# A minibinder against LolD

The starting design was an 87-residue helical minibinder modelled against LolD, the ATP-binding protein of the bacterial lipoprotein-releasing system.

Target sequence: MEGEIISIVGHSGSGKSTLLHILGLIDLPTSGRVLIGDKECSSSSDYELTELRKKHLGFIYQFHHLLPEFSAIENLKIANMVASESQLVKSEAELLELLGKFRLKDKANNYPSQLSGGERQRVAIARAMVNQPKVILADEPTGNLDRYNANVVLSLLLENVRKENIATIIVTHNMELAKKTDKVFLLENKEVGVIK

Starting binder sequence: MKLYDILMKLLEAIRENNEKEAAKYLEMFDEKVNKIAKRKGLKEVPFDIEKEKEELVEIMRKLSGKDKMIAAYSQIKALYYLALFNQ

The two are predicted to dock like this:
């Protein structure tokens, strides 16, 4: 169901990152099929996979990977400029509004070194949303944060992906985080089981 | 010019298929990144900028749309990361 938020729970080494990469069309599965919309992707050419990924997917990583020589809003603009084919590149006001949804409007001109870990992760989440993806894949999106900041970041992520009706898959080892999503799957020994 | 301003002009030149401007701003980007690295006490990593310009122009001639922008940006990021993080 589109707009559904699910989590996949497992410990390090359980195959979480491999599963996320296959879902993101980074790796092809050795067997089975992958569908995005009504298009089967597991047998698609590299060109078709590249087009599907560019049009539909946003990624959130455990490590924010913000470009340190650019401010928060500049990090968003760069992502927007690279991935946008249309002349509808977002204005500064639109980027500020997006940062505002993550409580970062007053930090728009701050560099990553001037931001807390939670603030840097919120910029990275905003960056993943800047090109209006259909699906977000998040790999341990709060894994580097203390419990309080993890809860704040997760709440903002969930609020915004629900508001925008973006299907979201979160890979995490944190069951407390996973319980806040719509469905929870357990990954053990490279097999997926349903928990709720 | 700030690094951001150089990058924006570089990305615009690539989008518009302006090979001369893209090569110009790629060189300016490389120079600015190396100045930033030097200010941080990092060792300068020499690139063959003429070869990098040729590679960028090849990308612009072989690819279009988002494929072009993504490939060109991957090259730009490589210059950025090698100068500032591969120490």
């Amino acid at each position: 169901m589109e707009g559904e938020i699910i989590s996949i729970v497992g410990h390090s080494g359980s195959g979480k990152s491999t599963l996320l990469h296959i879902l993101g069309l980074i790796d092809l599965p050795t067997s089975g099929r992958v569908l995005i919309g009504d298009k089967e992707c597991s047998s698609s050419s590299d060109y078709e996979l590249t087009e599907l990924r560019k049009k539909h997917l946003g990624f959130i990583y455990q490590f924010h990977h913000l470009l340190p020589e650019f401010s928060a809003i500049e990090n968003l603009k760069i992502a927007n400029m690279v991935a946008s084919e249309s002349q509808l590149v977002k204005s500064e006001a639109e980027l500020l509004e997006l940062l505002g949804k993550f409580r970062l409007k007053d930090k728009a001109n701050n560099y990553p070194s001037q931001l807390s870990g939670g603030e840097r992760q919120r910029v990275a989440i905003a960056r993943a949303m800047v090109n209006q993806p259909k699906v977000i894949l998040a790999d341990e999106p709060t894994g580097n944060l203390d419990r309080y900041n993890a809860n704040v970041v997760l709440s903002l992520l969930l609020e915004n992906v629900r508001k925008e009706n973006i299907a979201t898959i979160i890979v995490t080892h944190n069951m407390e985080l996973a319980k806040k999503t719509d469905k929870v799957f357990l990954l053990e020994n490279k097999e997926v089981g349903v928990i709720k | 010019m700030k690094l951001y301003d150089i990058l924006m002009k570089l990305l615009e030149a690539i989008r518009e298929n302006n090979e001369k401007e893209a090569a110009k701003y790629l060189e300016m980007f490389d120079e600015k990144v190396n100045k930033i690295a030097k200010r941080k006490g990092l060792k300068e990593v020499p690139f063959d900028i003429e070869k990098e310009k040729e590679e960028l122009v090849e990308i612009m001639r072989k690819l279009s749309g988002k494929d072009k922008m993504i490939a060109a940006y991957s090259q730009i990021k490589a210059l950025y990361y090698l100068a500032l993080f591969n120490q």

The binder sat mainly on its first and fourth helices. From helix 1, L3, Y4, L7, M8 and L11 lay along a largely hydrophobic strip formed by target F70, I78, M81 and V82. From helix 4, Y73 joined that strip and Y80 covered the target loop from L67 to F70. Binder K2, K40 and D67 formed salt bridges with target E74, E69 and K54, respectively.

All structures and binding effects described here are computed predictions, not measurements. Each step introduced binder mutations into the best design so far, called the parent, and was compared with it.

## Helix 1 and the neighboring contacts

In step 1, L3E+R15M was predicted to weaken binding greatly. Binder L3 had rested on target F70, while R15 had hydrogen-bonded to the backbone of target M81 and S84. The variant could not be placed reliably. A charge beside an aromatic ring and the loss of arginine's hydrogen-bond donors were both plausible causes. The starting design remained the parent.

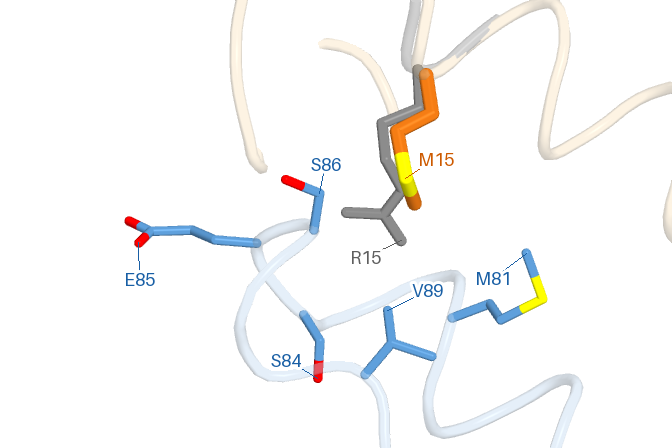
R15M near target M81 and S84, with the old side chain in gray, the new one in orange and target residues in blue. Here and below, any dashes link polar atoms that lie close in one sampled model; some don't hold up in repeat predictions, and the text doesn't count them.

Step 2, L3W+Y80M, was also predicted to weaken binding sharply and was discarded. With no dependable model of the complex, the new contacts were unknown. Tryptophan may have been too bulky beside target F70, and methionine lacked the ring and hydroxyl of binder Y80, which had covered target L67 to F70 and hydrogen-bonded to the E69 backbone.

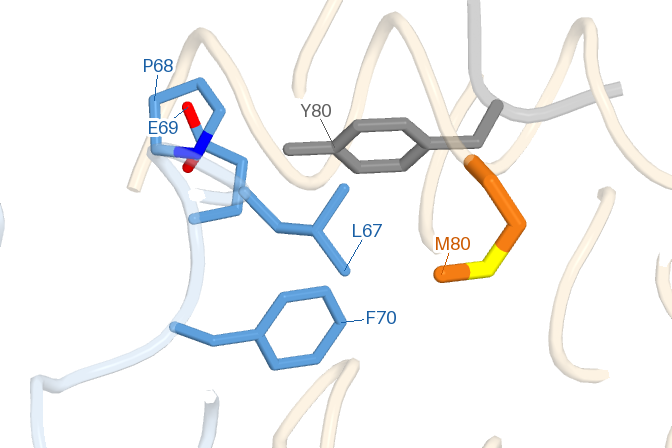
Y80M beside target L67, P68, E69 and F70, with the variant laid onto the parent's pose.

Y4R+I70V, in step 3, was predicted to weaken binding severely. Binder Y4 had lain against target F70, E74 and K77, and binder I70 against target K54. The variant's placement was uncertain, but arginine might have been repelled by target K77, and valine offered less surface for packing. Neither was kept.

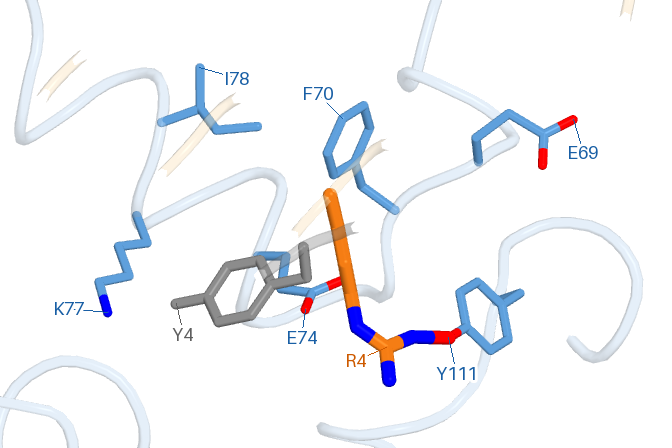
Y4R near target F70, E74 and K77.

For R15F+Y80R in step 4, the prediction was much weaker binding. Binder F15 rested on target S86 but could not reproduce arginine's backbone hydrogen bonds. Binder R80 only grazed the loop that tyrosine had covered, despite the nearby negative charge of target E69. Either loss could have explained the result, and the pair was dropped.

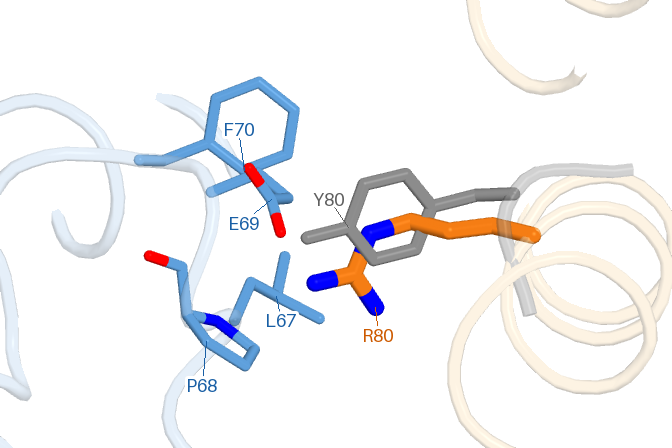
Y80R beside target L67, P68, E69 and F70.

Step 5 introduced L7I+K40N, which was predicted to weaken binding substantially and was set aside. No trustworthy pose emerged. Binder L7 had contacted target F70 and I78, a fit that the differently branched isoleucine might have disturbed. Asparagine, short and neutral, could not replace the salt bridge from binder K40 to target E69.

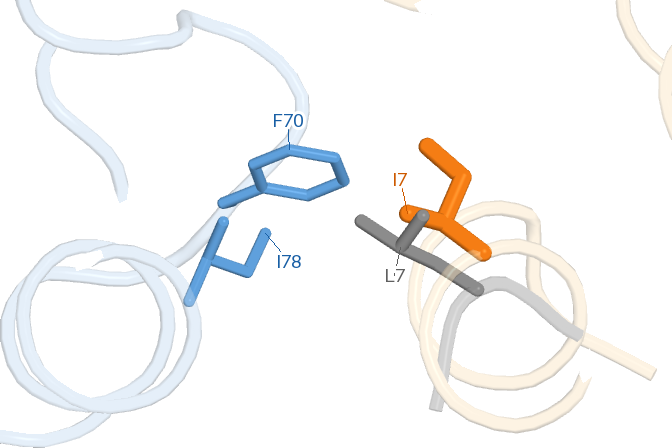
L7I next to target F70 and I78.

## The flanks of the hydrophobic strip

In step 6, K40R+K66V was predicted to strengthen binding. Binder R40 retained the salt bridge to target E69, and binder Y80 gained a hydrogen bond to the same glutamate. Binder V66 kept lysine's contact with target A83 and added one with K54. Arginine's broad charged group may have held the glutamate better, while valine removed a positive charge near a target lysine. Their contributions could not be separated, and this variant became the parent.

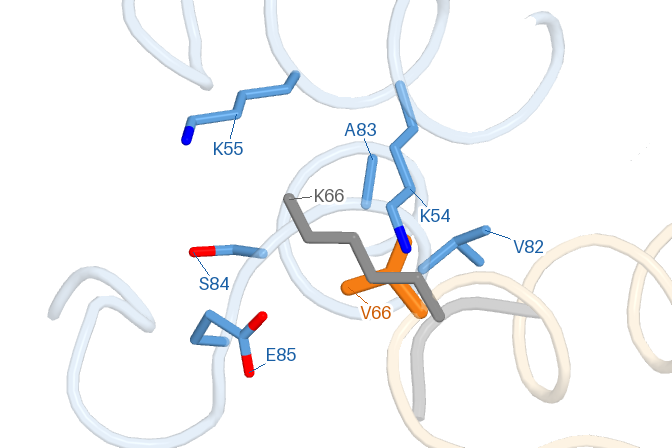
K66V near target K54 and A83.

K2R+Y4F, in step 7, was predicted to leave binding about the same. Binder K2 had only brushed target E74 in the new parent, whereas R2 formed a salt bridge with it and a hydrogen bond to target Y111. Binder F4 kept tyrosine's contacts with target F70 and E74 and also reached K77 and I78. Binder Y80, however, lost its packing on target P68 and F70, perhaps offsetting these gains. The parent was retained.

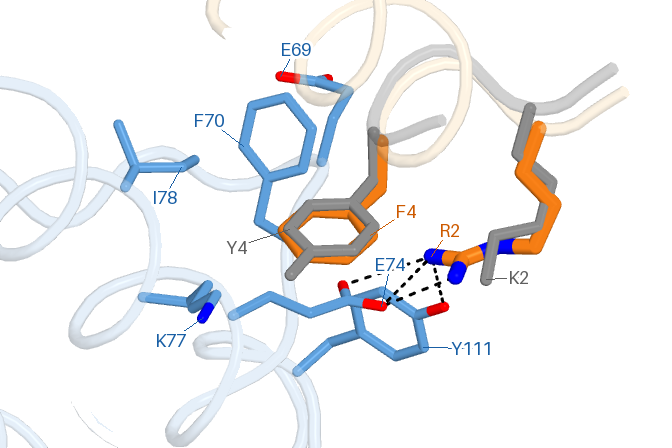
Y4F and K2R near target F70, E74, K77, I78 and Y111.

Step 8 applied Y4R+I70V to the current parent, and the pair was again predicted to weaken binding greatly. As before, the complex could not be modelled with confidence. Binder R40 and V66 apparently did not make up for removing the ring beside target F70, shortening the side chain beside target K54, or both. The mutations were discarded.

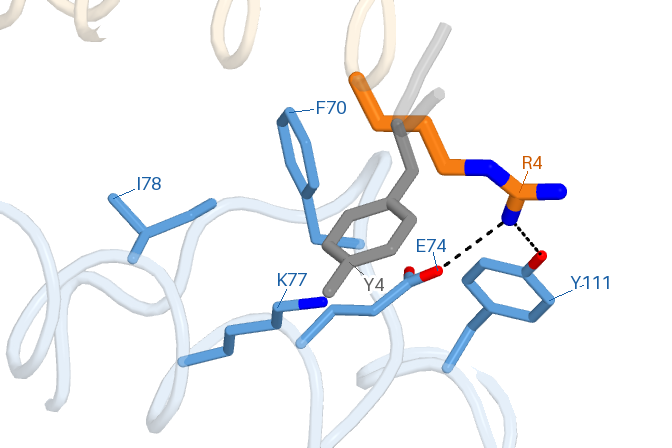
Y4R beside target F70, E74, K77 and I78.

Little change in binding was predicted for Y4F+Q75L in step 9. Binder F4 again extended its packing to target K77 and I78, although binder D67 lost a contact with target Y47. Binder position 75 had no consistent target contact as glutamine or leucine. The hydroxyl of binder Y4 thus seemed dispensable, but the parent stayed in place.

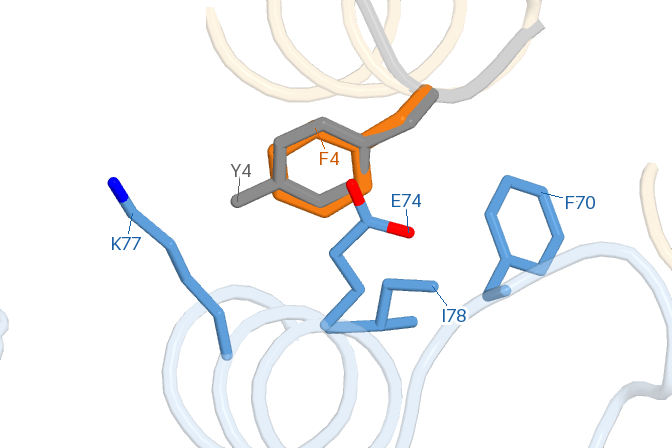
Y4F among target F70, E74, K77 and I78.

In step 10, Y73F+Q75L left predicted binding essentially unchanged and was not adopted. Binder F73 rested on target I78 and V82 just as tyrosine had, and L75 still made no lasting contact. The ring alone appeared sufficient against these aliphatic side chains.

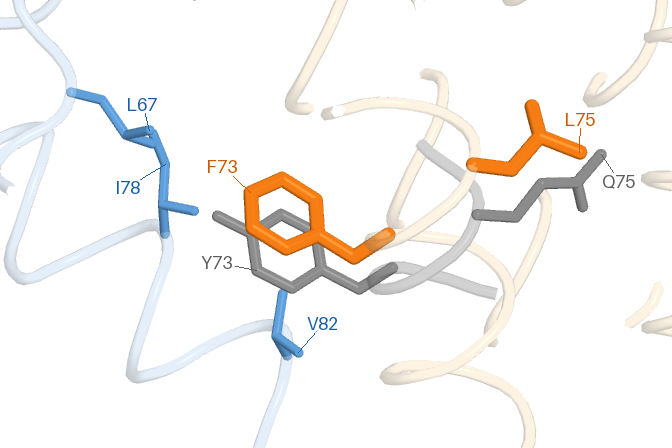
Y73F and Q75L, shown with target L67, I78 and V82.

Step 11, E12Q+Y73F, likewise had no appreciable predicted effect. Binder position 12 only skimmed target M81, with or without its charge. Binder F73 again preserved the contacts with target I78 and V82, while binder Y80 lost its packing on target L67 at no evident net cost. The step 6 design remained the parent.

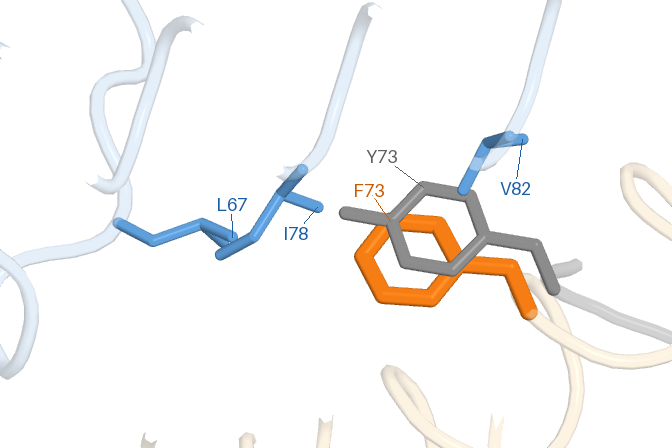
Y73F near target L67, I78 and V82.

## The end of the target helix and the E69 loop

R15A+R40Q, in step 12, was predicted to weaken binding markedly. Binder A15 lost arginine's hydrogen bonds to the backbone of target M81 and S84 and its packing on S86, leaving only a marginal contact with E85. Binder Q40 made a hydrogen bond to target E69 in place of the salt bridge, and binder Y80 lost its own bond to that residue. New packing of binder M8 on target M81 apparently did not compensate for these polar losses, and the variant was dropped.

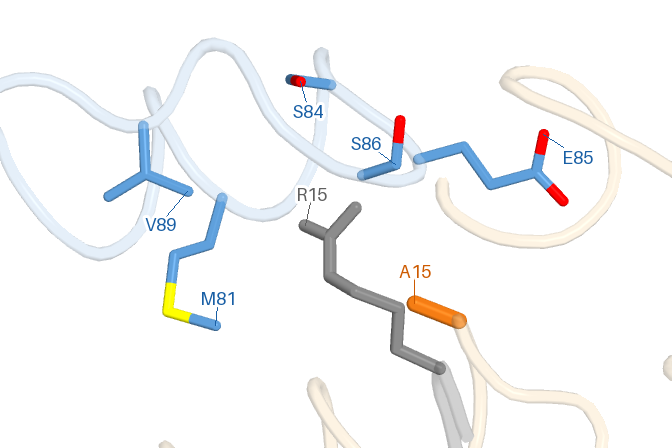
R15A near target M81, S84, E85 and S86.

A large loss of predicted binding followed from R15Y+Y80M in step 13. Binder Y15 lay against target S86 and hydrogen-bonded to its backbone, but the bonds to target M81 and S84 were gone. Binder M80 touched only target F70, giving up the rest of the loop and the hydrogen bond to E69. These losses presumably outweighed added packing of binder Y4 on target I78 and binder M8 on target M81. Neither mutation was carried forward.

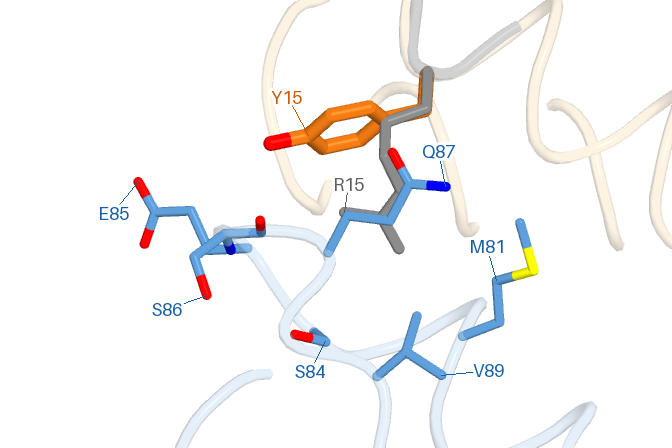
R15Y near target M81, S84 and S86.

In step 14, Y4W+V66Y was predicted to weaken binding considerably and was not kept. Binder W4 reached the same target residues as phenylalanine had. Binder Y66 stayed on target A83 and made a backbone hydrogen bond with target E85, but left K54. Binder M8, R15 and I70 also lost their packing on target I78, S86 and K54, respectively, suggesting that one or both larger rings had shifted the fit.

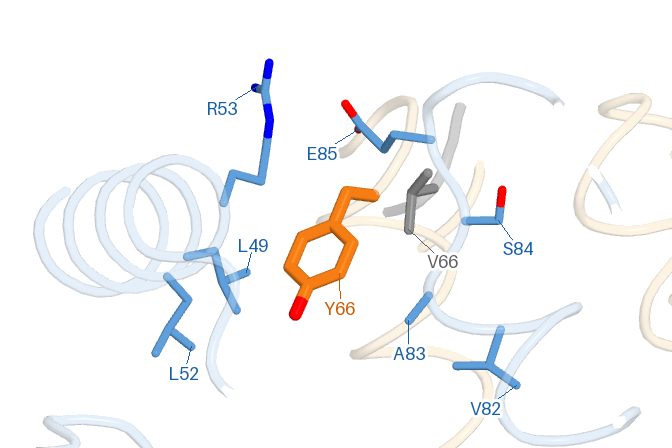
V66Y near target V82, A83 and E85.

In step 15, Y4F+F85H was predicted to strengthen binding. Binder F4 again covered target F70, E74, K77 and I78. Binder H85 kept phenylalanine's contact with target P68 and added packing and a hydrogen bond with E69. Elsewhere, binder M8 gained contacts with target K77 and M81, while binder D67 and Y80 lost those with target Y47 and P68. Because earlier pairs containing Y4F had been neutral, histidine's ability to bond to the glutamate was the likelier explanation, although F85H was never tested alone. Both mutations were kept.

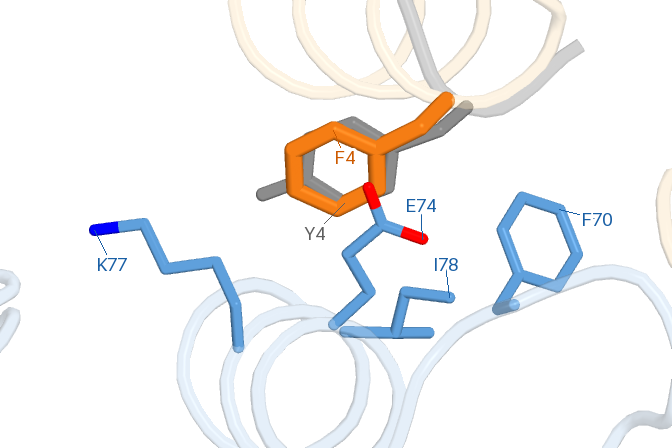
Y4F against target F70, E74, K77 and I78.

## The whole interface

The step 15 variant was the best design overall. It carried Y4F+K40R+K66V+F85H, had a confidently modelled interface, and was predicted to bind much more strongly than the starting design.

Final binder sequence: MKLFDILMKLLEAIRENNEKEAAKYLEMFDEKVNKIAKRRGLKEVPFDIEKEKEELVEIMRKLSGVDKMIAAYSQIKALYYLALHNQ

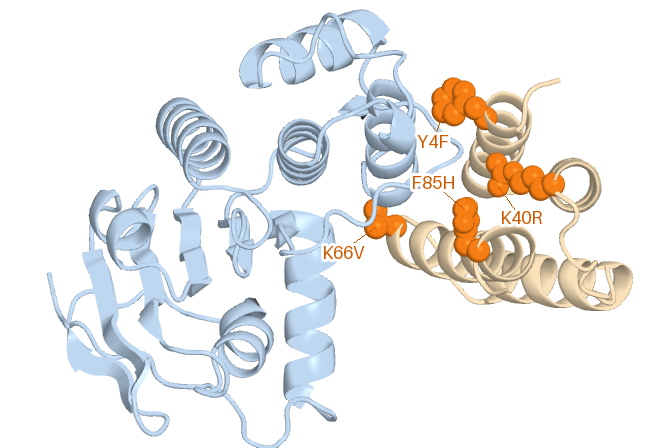
The final complex, with the target in pale blue, the binder in pale orange and side chains that differ from the start as orange spheres.

Because mutations came in pairs, the preferences at individual positions remained inferences. Along target F70, I78, M81 and V82, the predictions favored hydrophobic side chains: leucine at binder positions 3, 7 and 11, methionine at 8, and phenylalanine or tyrosine at 4 and 73. Beside target K54 and A83, they favored compact valine at binder position 66, with isoleucine retained at 70.

Around that strip, the predictions favored arginine at binder position 15 to bond to the backbone of target M81 and S84. Target E69 was best served by binder R40, Y80 and H85 together, which supplied a positive charge, hydrogen bonds and rings to cover its loop. The changes to avoid were those found in pairs with much weaker predicted binding: replacing binder R15 or Y80, neutralizing position 40, adding charge at 3 or 4, placing bulkier rings at 3, 4 or 66, and reshaping L7 or I70.